Reworking a nanobody against Weissella XerC

A phenylalanine right beside the first methionine was the most distinctive residue of this site on XerC, a tyrosine recombinase from Weissella. Near it lay a tyrosine, several charged helical residues and an acidic loop.

Target sequence: MFDYIERFLDYLKVERQYSDDTQRAYKSDIYEFVQFLGETNDQDETVDLTAVTALDVRVFLSHLYERGDSTRTIARKVSSLRSFYEFLERNDAIDHNPFEGVQLKKRGNICHAIL

Starting nanobody: QVQLVESGGGLVQPGGSLRLSCAASGFLSIYSVMGWFRQDPGKEREFVAALLWNAGLAAYADSVKGRFTISRDNAKNTLYLQMNNPKPEDTAVYYCARQEDWRRHYDPESYDYWGQGTQVTVSS

Predicted structure:
């Protein structure tokens, strides 16, 4: 689990040559998602990023909206996490990117994830 | 000022158990990575286990998987290593460590703060 995140961060640095600030933003977004999954699954259970489902993504996005994150902020975080899961998919760690096709609709008081 | 203080080391028999503690002072962010390393005289420090403090994400060296468990107590700012079924080859000085900025969990050079170490001796 740690290894997938660390390999992705190396990929951003070495192959994509992203700035330190951009790398830090990706790291923060991934860490926030891992922490959310850990809190949902109780503290003694191992978080498995390769077993994340579309429902897990929907619950996470709802959490961000309830916390008051702006639509722009949520969209940026989704972009970061989609890139991470694209990396996992390219490296055969997963078969399907759970962030693929996520669209954020702002209607009324509820954001809808389209998966 | 981050300070790490290990305790709980000592002599243990094969097949027994021992729990190491690491009391941390200073602020631990929700993004902190903490780990356990061990070292024999004349050798480099060896990765044992790492924990992403609040997320419950753990990693283990292959040599200790299924026998050692890393955990923490948020209220006490304390990291633990539960050592079950220890073997003579687990004899070492055990170090607690913390990364300020997460890089590599297994790499001692990624860790910014170190404790003084506690000796664990597994009788042969």
């Amino acid at each position: 689990m740690f290894d997938y995140i660390e390999r992705f961060l190396d990929y951003l640095k070495v192959e994509r040559q992203y700035s330190d600030d951009t790398q830090r933003a990706y790291k923060s977004d991934i860490y926030e998602f891992v922490q959310f999954l850990g809190e949902t699954n109780d503290q003694d259970e191992t978080v498995d990023l390769t077993a994340v489902t579309a429902l897990d993504v929907r619950v996470f996005l709802s959490h961000l909206y309830e916390r008051g994150d702006s639509t722009r902020t949520i969209a940026r975080k989704v972009s970061s996490l989609r890139s991470f899961y694209e990396f996992l998919e390219r490296n055969d760690a997963i078969d399907h990117n759970p962030f693929e096709g996520v669209q954020l609709k702002k209607r009324g008081n509820i954001c809808h994830a389209i998966l | 000022q981050v300070q790490l203080v290990e305790s709980g080391g000592g002599l243990v028999q094969p097949g027994g158990s021992l729990r190491l503690s690491c009391a941390a002072s200073g602020f631990l962010s929700i993004y902190s990575v903490m780990g356990w390393f061990r070292q024999d005289p004349g050798k480099e420090r060896e990765f044992v286990a790492a924990l992403l403090w609040n997320a419950g994400l753990a990693a283990y060296a292959d040599s200790v998987k299924g026998r050692f468990t890393i955990s923490r107590d948020n209220a006490k700012n304390t990291l633990y290593l539960q050592m079950n079924n220890p073997k003579p080859e687990d004899t070492a000085v055990y170090y607690c460590a913390r990364q300020e900025d997460w890089r590599r969990h297994y790499d001692p050079e990624s860790y910014d703060y170190w404790g003084q170490g506690t000796q664990v001796t597994v009788s042969s």

All structures and binding outcomes here were predicted by computer, and none was measured. Numbering runs sequentially along each chain, with no antibody scheme, and every change was made in the nanobody.

In the starting model, binder V33, L52, L57, A59, W102 and H105 surrounded that phenylalanine, F2. CDR1 rested against target Y31, while CDR3 reached target E6, D10 and K27. Each candidate was built on the baseline, meaning the best design so far, and compared with it.

Y31N/A59T/W102F appeared strongly detrimental to predicted binding. Binder W102 had lain against target F2, I5, E6 and Y31 and hydrogen bonded to E6, while binder Y31 met target Y31 and A59 met target F2. Phenylalanine is smaller than tryptophan and lacks its ring NH, a plausible cost, but the candidate could not be placed reliably and no single change could be blamed.

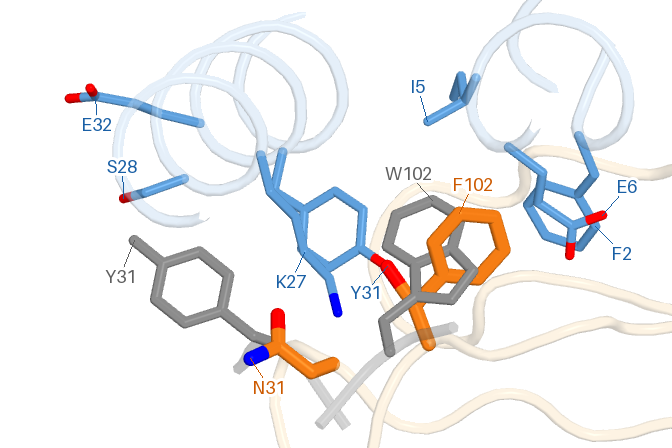
W102F and Y31N near target F2, E6, K27 and Y31, with old side chains in gray, new ones in orange and target residues in blue. Each close-up shows one of several predicted models, with close polar atoms joined by dashes; the discussion ignores those that don't recur across predictions.

Following N54Y/D101Q/H105M, the target was predicted to be bound less well than by the baseline. Binder D101 had formed a salt bridge with target K27, and H105 had hydrogen bonded to target E6, whereas N54 only grazed the surface. No dependable structure emerged, though losing both the charge and the polar ring could account for the decline.

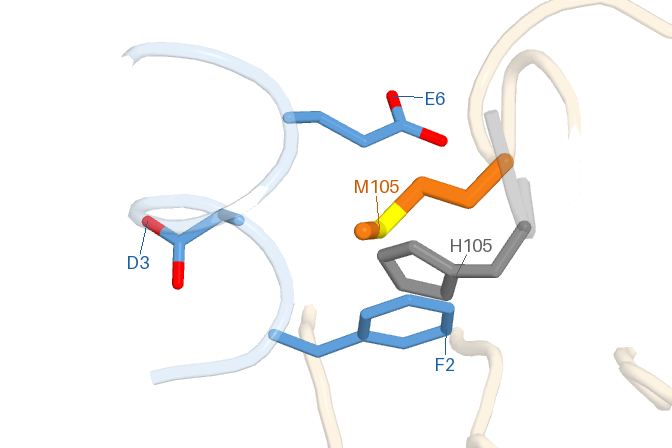
H105M beside target F2, D3 and E6.

The modelled grip of the I30N/G56R variant tightened, making it the baseline. Binder N30 kept the isoleucine's contacts with target Y31. In CDR2, G56 had hardly reached the acidic loop, but arginine hydrogen bonded to the backbone of target G38, D42, Q43 and E45, and its own backbone paired with target V47. A positive hydrogen bond donor suits such a cluster of carbonyls, so G56R was the likelier contributor.

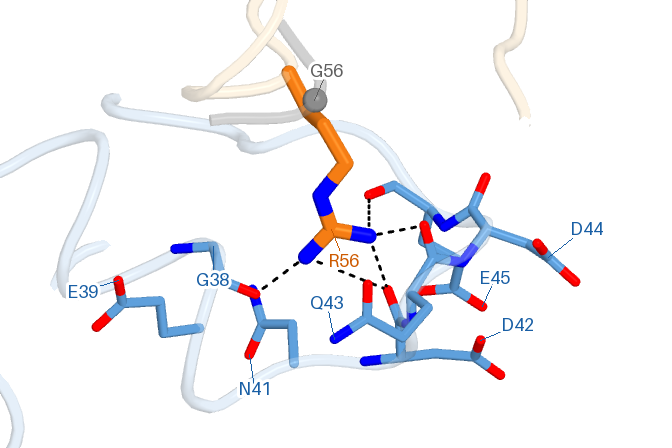
G56R with target G38 and loop residues N41 to E45.

V33Y/A55L looked very harmful to computed binding. Both small residues had been nestled against the target, V33 on F2 and A55 on Y31, V34 and Q35. The larger replacements may not have fitted, although there was no trustworthy model in which to check.

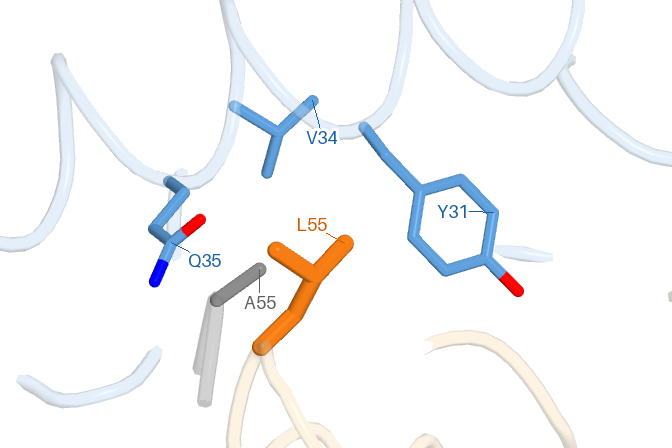
A55L next to target Y31, V34 and Q35.

After N30Y/R104H/Y106R, the target was expected to be held far more weakly. Binder N30 had sat against target Y31, R104 had formed a salt bridge with target D10, and Y106 had only brushed target E6. The binding mode became uncertain, leaving the cause unresolved.

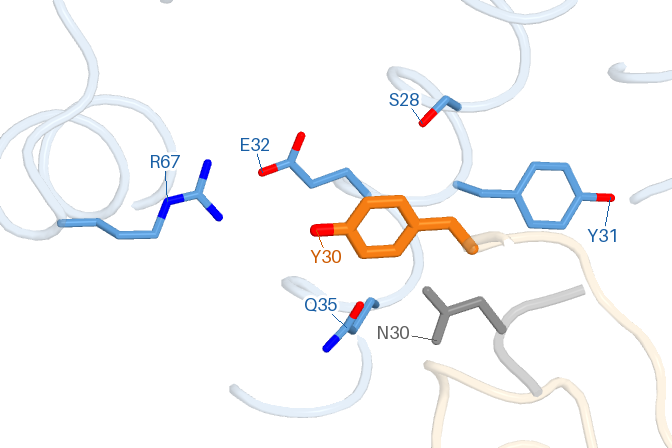
N30Y among target S28, Y31, E32 and Q35.

The predicted hold of Y31M/L52I loosened. Methionine at binder position 31 still touched target Y31 but no longer K27, and I52 kept target F2 while losing target Y31. Binder N30 and A55 also lost that tyrosine, suggesting that the packing around it had been disturbed, even though W102 gained contact with it.

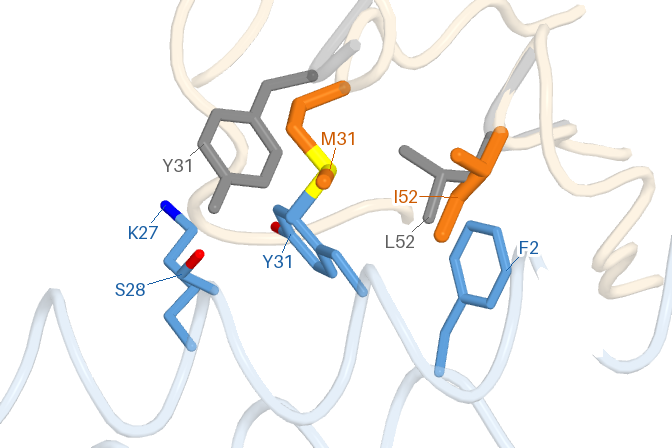
Y31M and L52I with target F2, K27 and Y31.

N30D/L51F/R56K appeared beneficial to predicted binding, and all three changes were carried forward. Binder D30 met target Y31 as the asparagine had, and F51 stayed at the margin. K56 kept a positive charge at the loop, bonding to the backbone of target G38, D42 and Q43 and adding packing against D44. Binder L57 also picked up target V34 and L49. These modest shifts did not single out a decisive change.

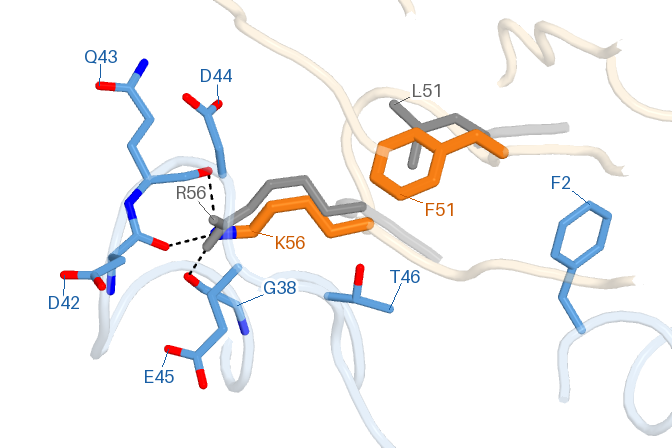
R56K and L51F near target F2, G38 and D42 to T46.

With K56R/H105V, the target was predicted to be bound worse than by the baseline. Valine kept the histidine's contact with target F2 but gave up D3 and the hydrogen bonds to E6. Nearby, binder W102 lost target E6, and R104 lost its salt bridge to target D10. The restored arginine also engaged less of the loop, but since it had served in an earlier baseline, H105V was the stronger suspect.

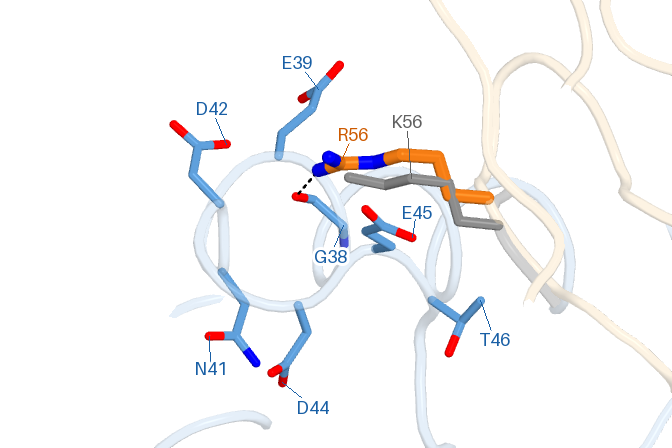
K56R beside target G38, N41, D42 and D44.

The computed grip of K56R/W102P slackened greatly. Proline retained a backbone hydrogen bond to target K27 and touched target Y31, but the tryptophan's coverage of F2, I5 and E6 vanished. Binder R56 now only skimmed the loop. Both this candidate and the previous one carried K56R, so the steeper fall pointed to the missing tryptophan.

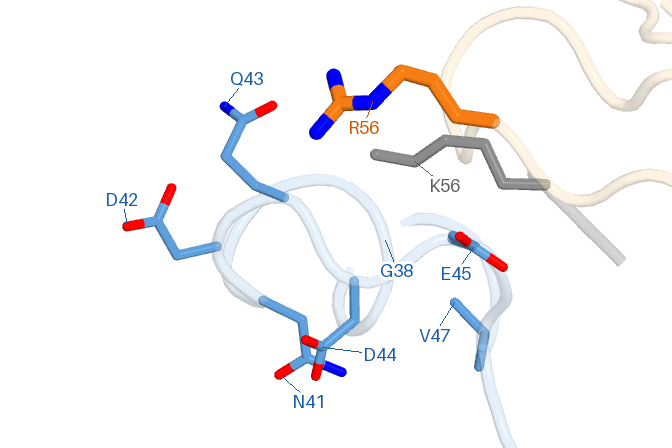
K56R with target G38, N41, E45 and V47.

A58I/R104H came out as favorable for modelled binding and became the baseline. Binder A58 had scarcely touched the target, whereas I58 packed against T46 and made a backbone hydrogen bond to it. H104 traded the salt bridge with target D10 for a hydrogen bond and packing on E6 and D10. Elsewhere, binder N54 and K56 gained backbone hydrogen bonds to target Q35 and T46 respectively, and D101 regained its salt bridge to target K27. Either change, or both, could have helped.

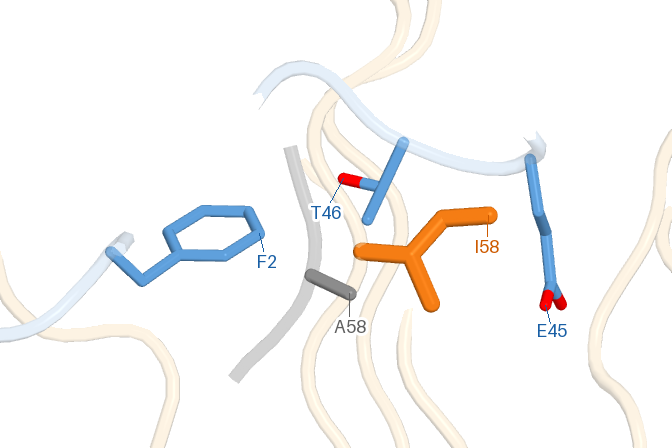
A58I near target F2, E45 and T46.

Following N54R/L57V/I58P, much weaker binding was predicted. Binder V57 still covered target M1 and F2, but R54 lost the backbone bond to target Q35 and P58 lost the one to target T46. Binder K56 also lost its backbone bonds to target T46 and V47. Proline has no amide hydrogen and restricts the chain, so it may have spoiled the alignment of CDR2 along the loop.

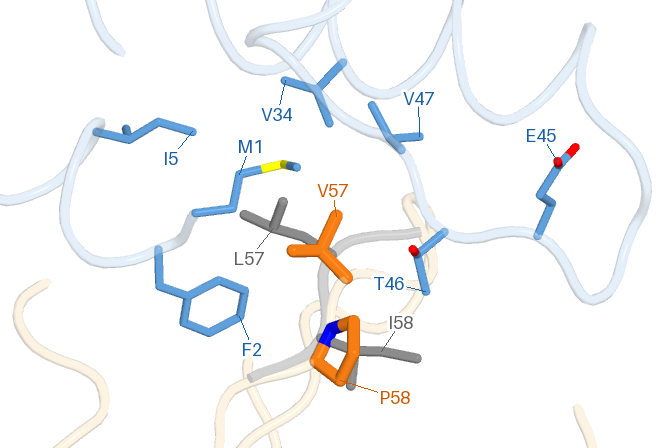
L57V and I58P with target M1, F2, T46 and V47.

The expected grip of F51L/I58A, which restored two starting residues, weakened. Binder position 51 remained peripheral, while alanine gave up the packing and backbone bond at target T46, and K56 lost its own bond there. Because H104 was still present, this supported a role for I58, though F51L was not ruled out.

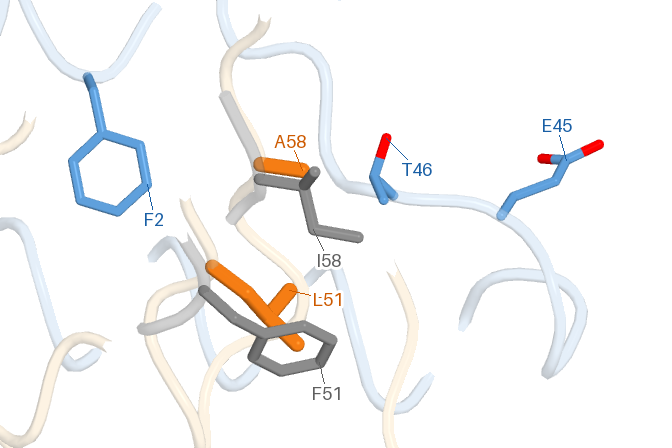
I58A and F51L beside target F2, E45 and T46.

N54H/K56L/I58R appeared detrimental to computed binding. In the baseline, binder K56 donated hydrogen bonds to the backbone of target N41, D42 and D44, which a leucine side chain cannot do. H54 lost the bond to target Q35, and R58 made only glancing contacts. Placing the positive charge two residues along apparently did not replace the lysine's specific bonds.

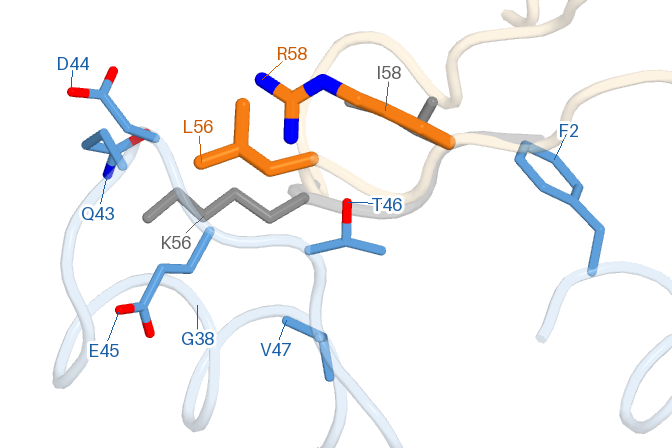
K56L and I58R near target G38 and Q43 to V47.

After Y31S/F51W/I58L, the target was predicted to be bound far less well. Binder L58 preserved the isoleucine's contacts with target T46, and W51 hardly met the target. Serine, however, lost the tyrosine's packing against target K27 and Y31. That was the clearest loss, although a bulky W51 might also have strained the nanobody itself.

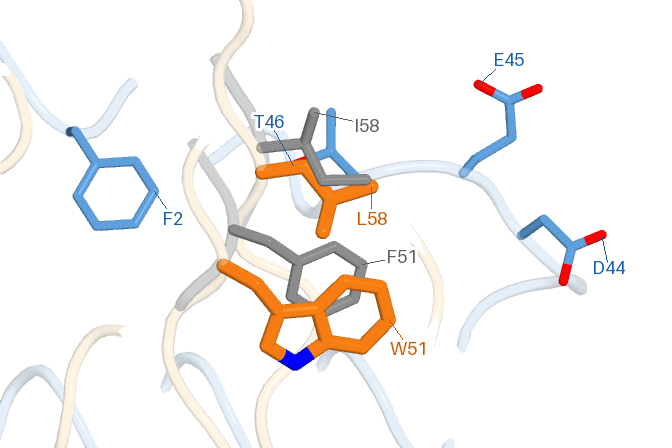
I58L and F51W with target F2, E45 and T46.

The modelled hold of Y31S/K56Y/L57I loosened sharply. Binder S31 again fell short of the tyrosine's packing. Y56 lay against target G38, T46 and V47 but lacked the lysine's side chain bonds into the loop, and I58 lost its backbone bond to target T46. A new contact between binder I57 and target V34 did not compensate.

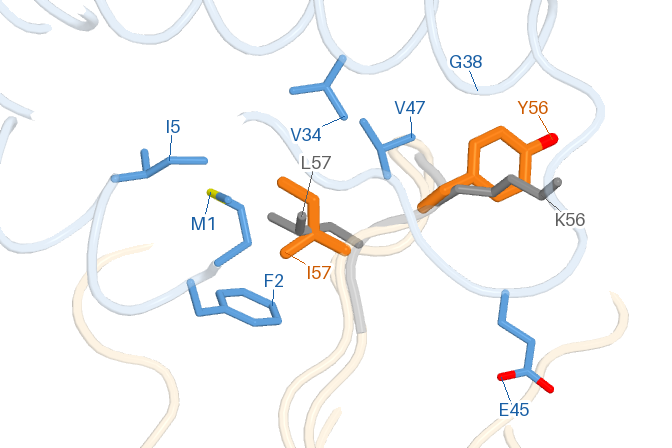
K56Y and L57I among target M1, F2, V34, G38 and V47.

L57I/D101S looked severely damaging to predicted binding. Serine reduced the salt bridge with target K27 to a hydrogen bond. I57 again added target V34, but binder K56 and I58 lost their backbone bonds to target T46. The I58 bond disappeared in both L57I candidates, hinting that branching close to the backbone at position 57 disturbed its neighbors.

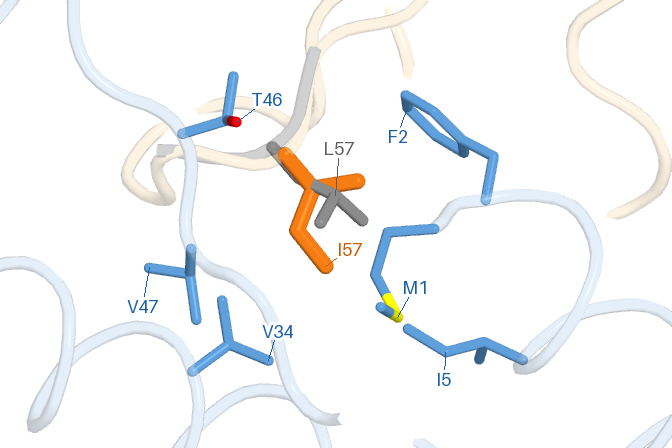
L57I beside target M1, F2, V34 and T46.

With Y31L/L52I, the target was expected to be bound much more poorly. As in the earlier pairing at these positions, binder residue 31 lost target K27 and I52 lost target Y31. Binder V33 and A50 also came off target F2, and R103 approached the like-charged target K13. Hydrophobicity alone seemed insufficient without the original shapes.

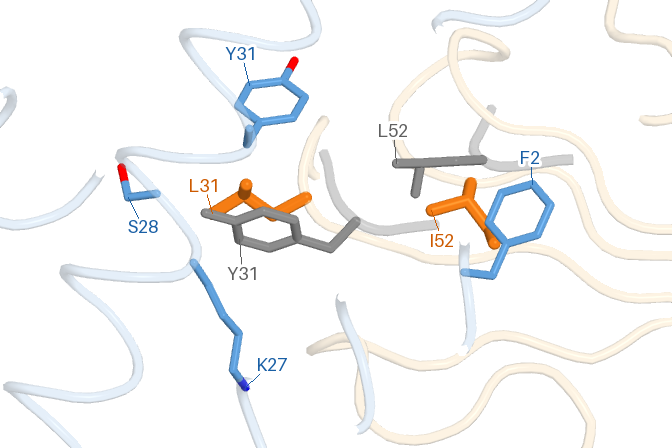
Y31L and L52I near target F2, K27 and Y31.

The predicted grip of A50T/F51Y/L52P fell away steeply. Binder A50 and L52 had both lined target F2, with L52 also reaching target Y31, while F51 was marginal. No reliable complex was obtained, but proline could have distorted the start of CDR2 and threonine could have crowded F2.

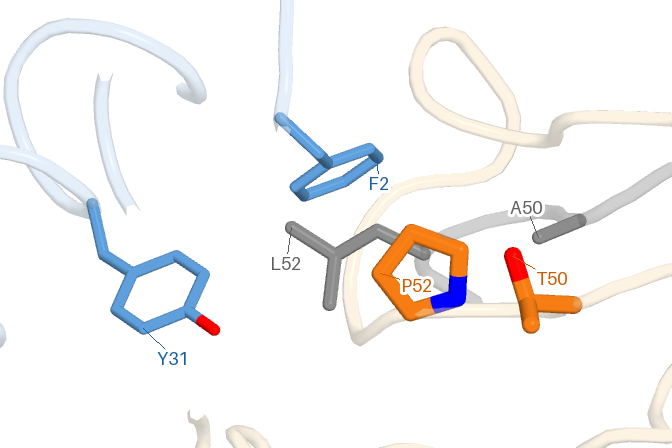
L52P and A50T with target F2 and Y31.

The best design overall was the A58I/R104H candidate, which carried I30D/L51F/G56K/A58I/R104H relative to the start. It was predicted to bind far better than the starting nanobody, with a confidently modelled interface.

Final sequence: QVQLVESGGGLVQPGGSLRLSCAASGFLSDYSVMGWFRQDPGKEREFVAAFLWNAKLIAYADSVKGRFTISRDNAKNTLYLQMNNPKPEDTAVYYCARQEDWRHHYDPESYDYWGQGTQVTVSS

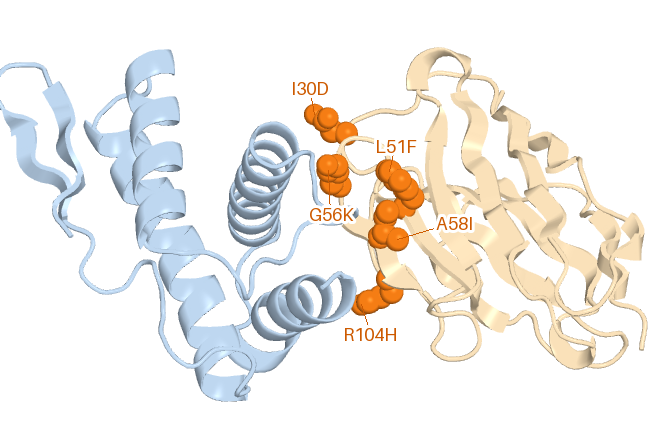
The whole final complex, with the target in pale blue, the binder in pale orange and side chains that differ from the start as orange spheres.

Taken together, the predictions favored a close hydrophobic enclosure for target F2, made of small residues at binder positions 33, 50 and 59, leucines at 52 and 57, and the rings of W102 and H105. Those rings also supplied hydrogen bonds to target E6. Target K27 and Y31 were best served by a tyrosine at binder position 31 spanning both, with an acidic residue at 101 for the lysine. At target D10, a hydrogen bond from binder H104 sufficed. The acidic loop favored a long, positive donor at binder position 56, with isoleucine at 58 against target T46 and the CDR2 backbone free to bond to T46 and V47.

The predictions went against candidates that added bulk around target F2, put proline in the contacting loops, replaced the rings at binder positions 31, 102 or 105, or removed the charge at 56 or 101. Since the changes always came in groups, each of these position-level preferences remained an inference.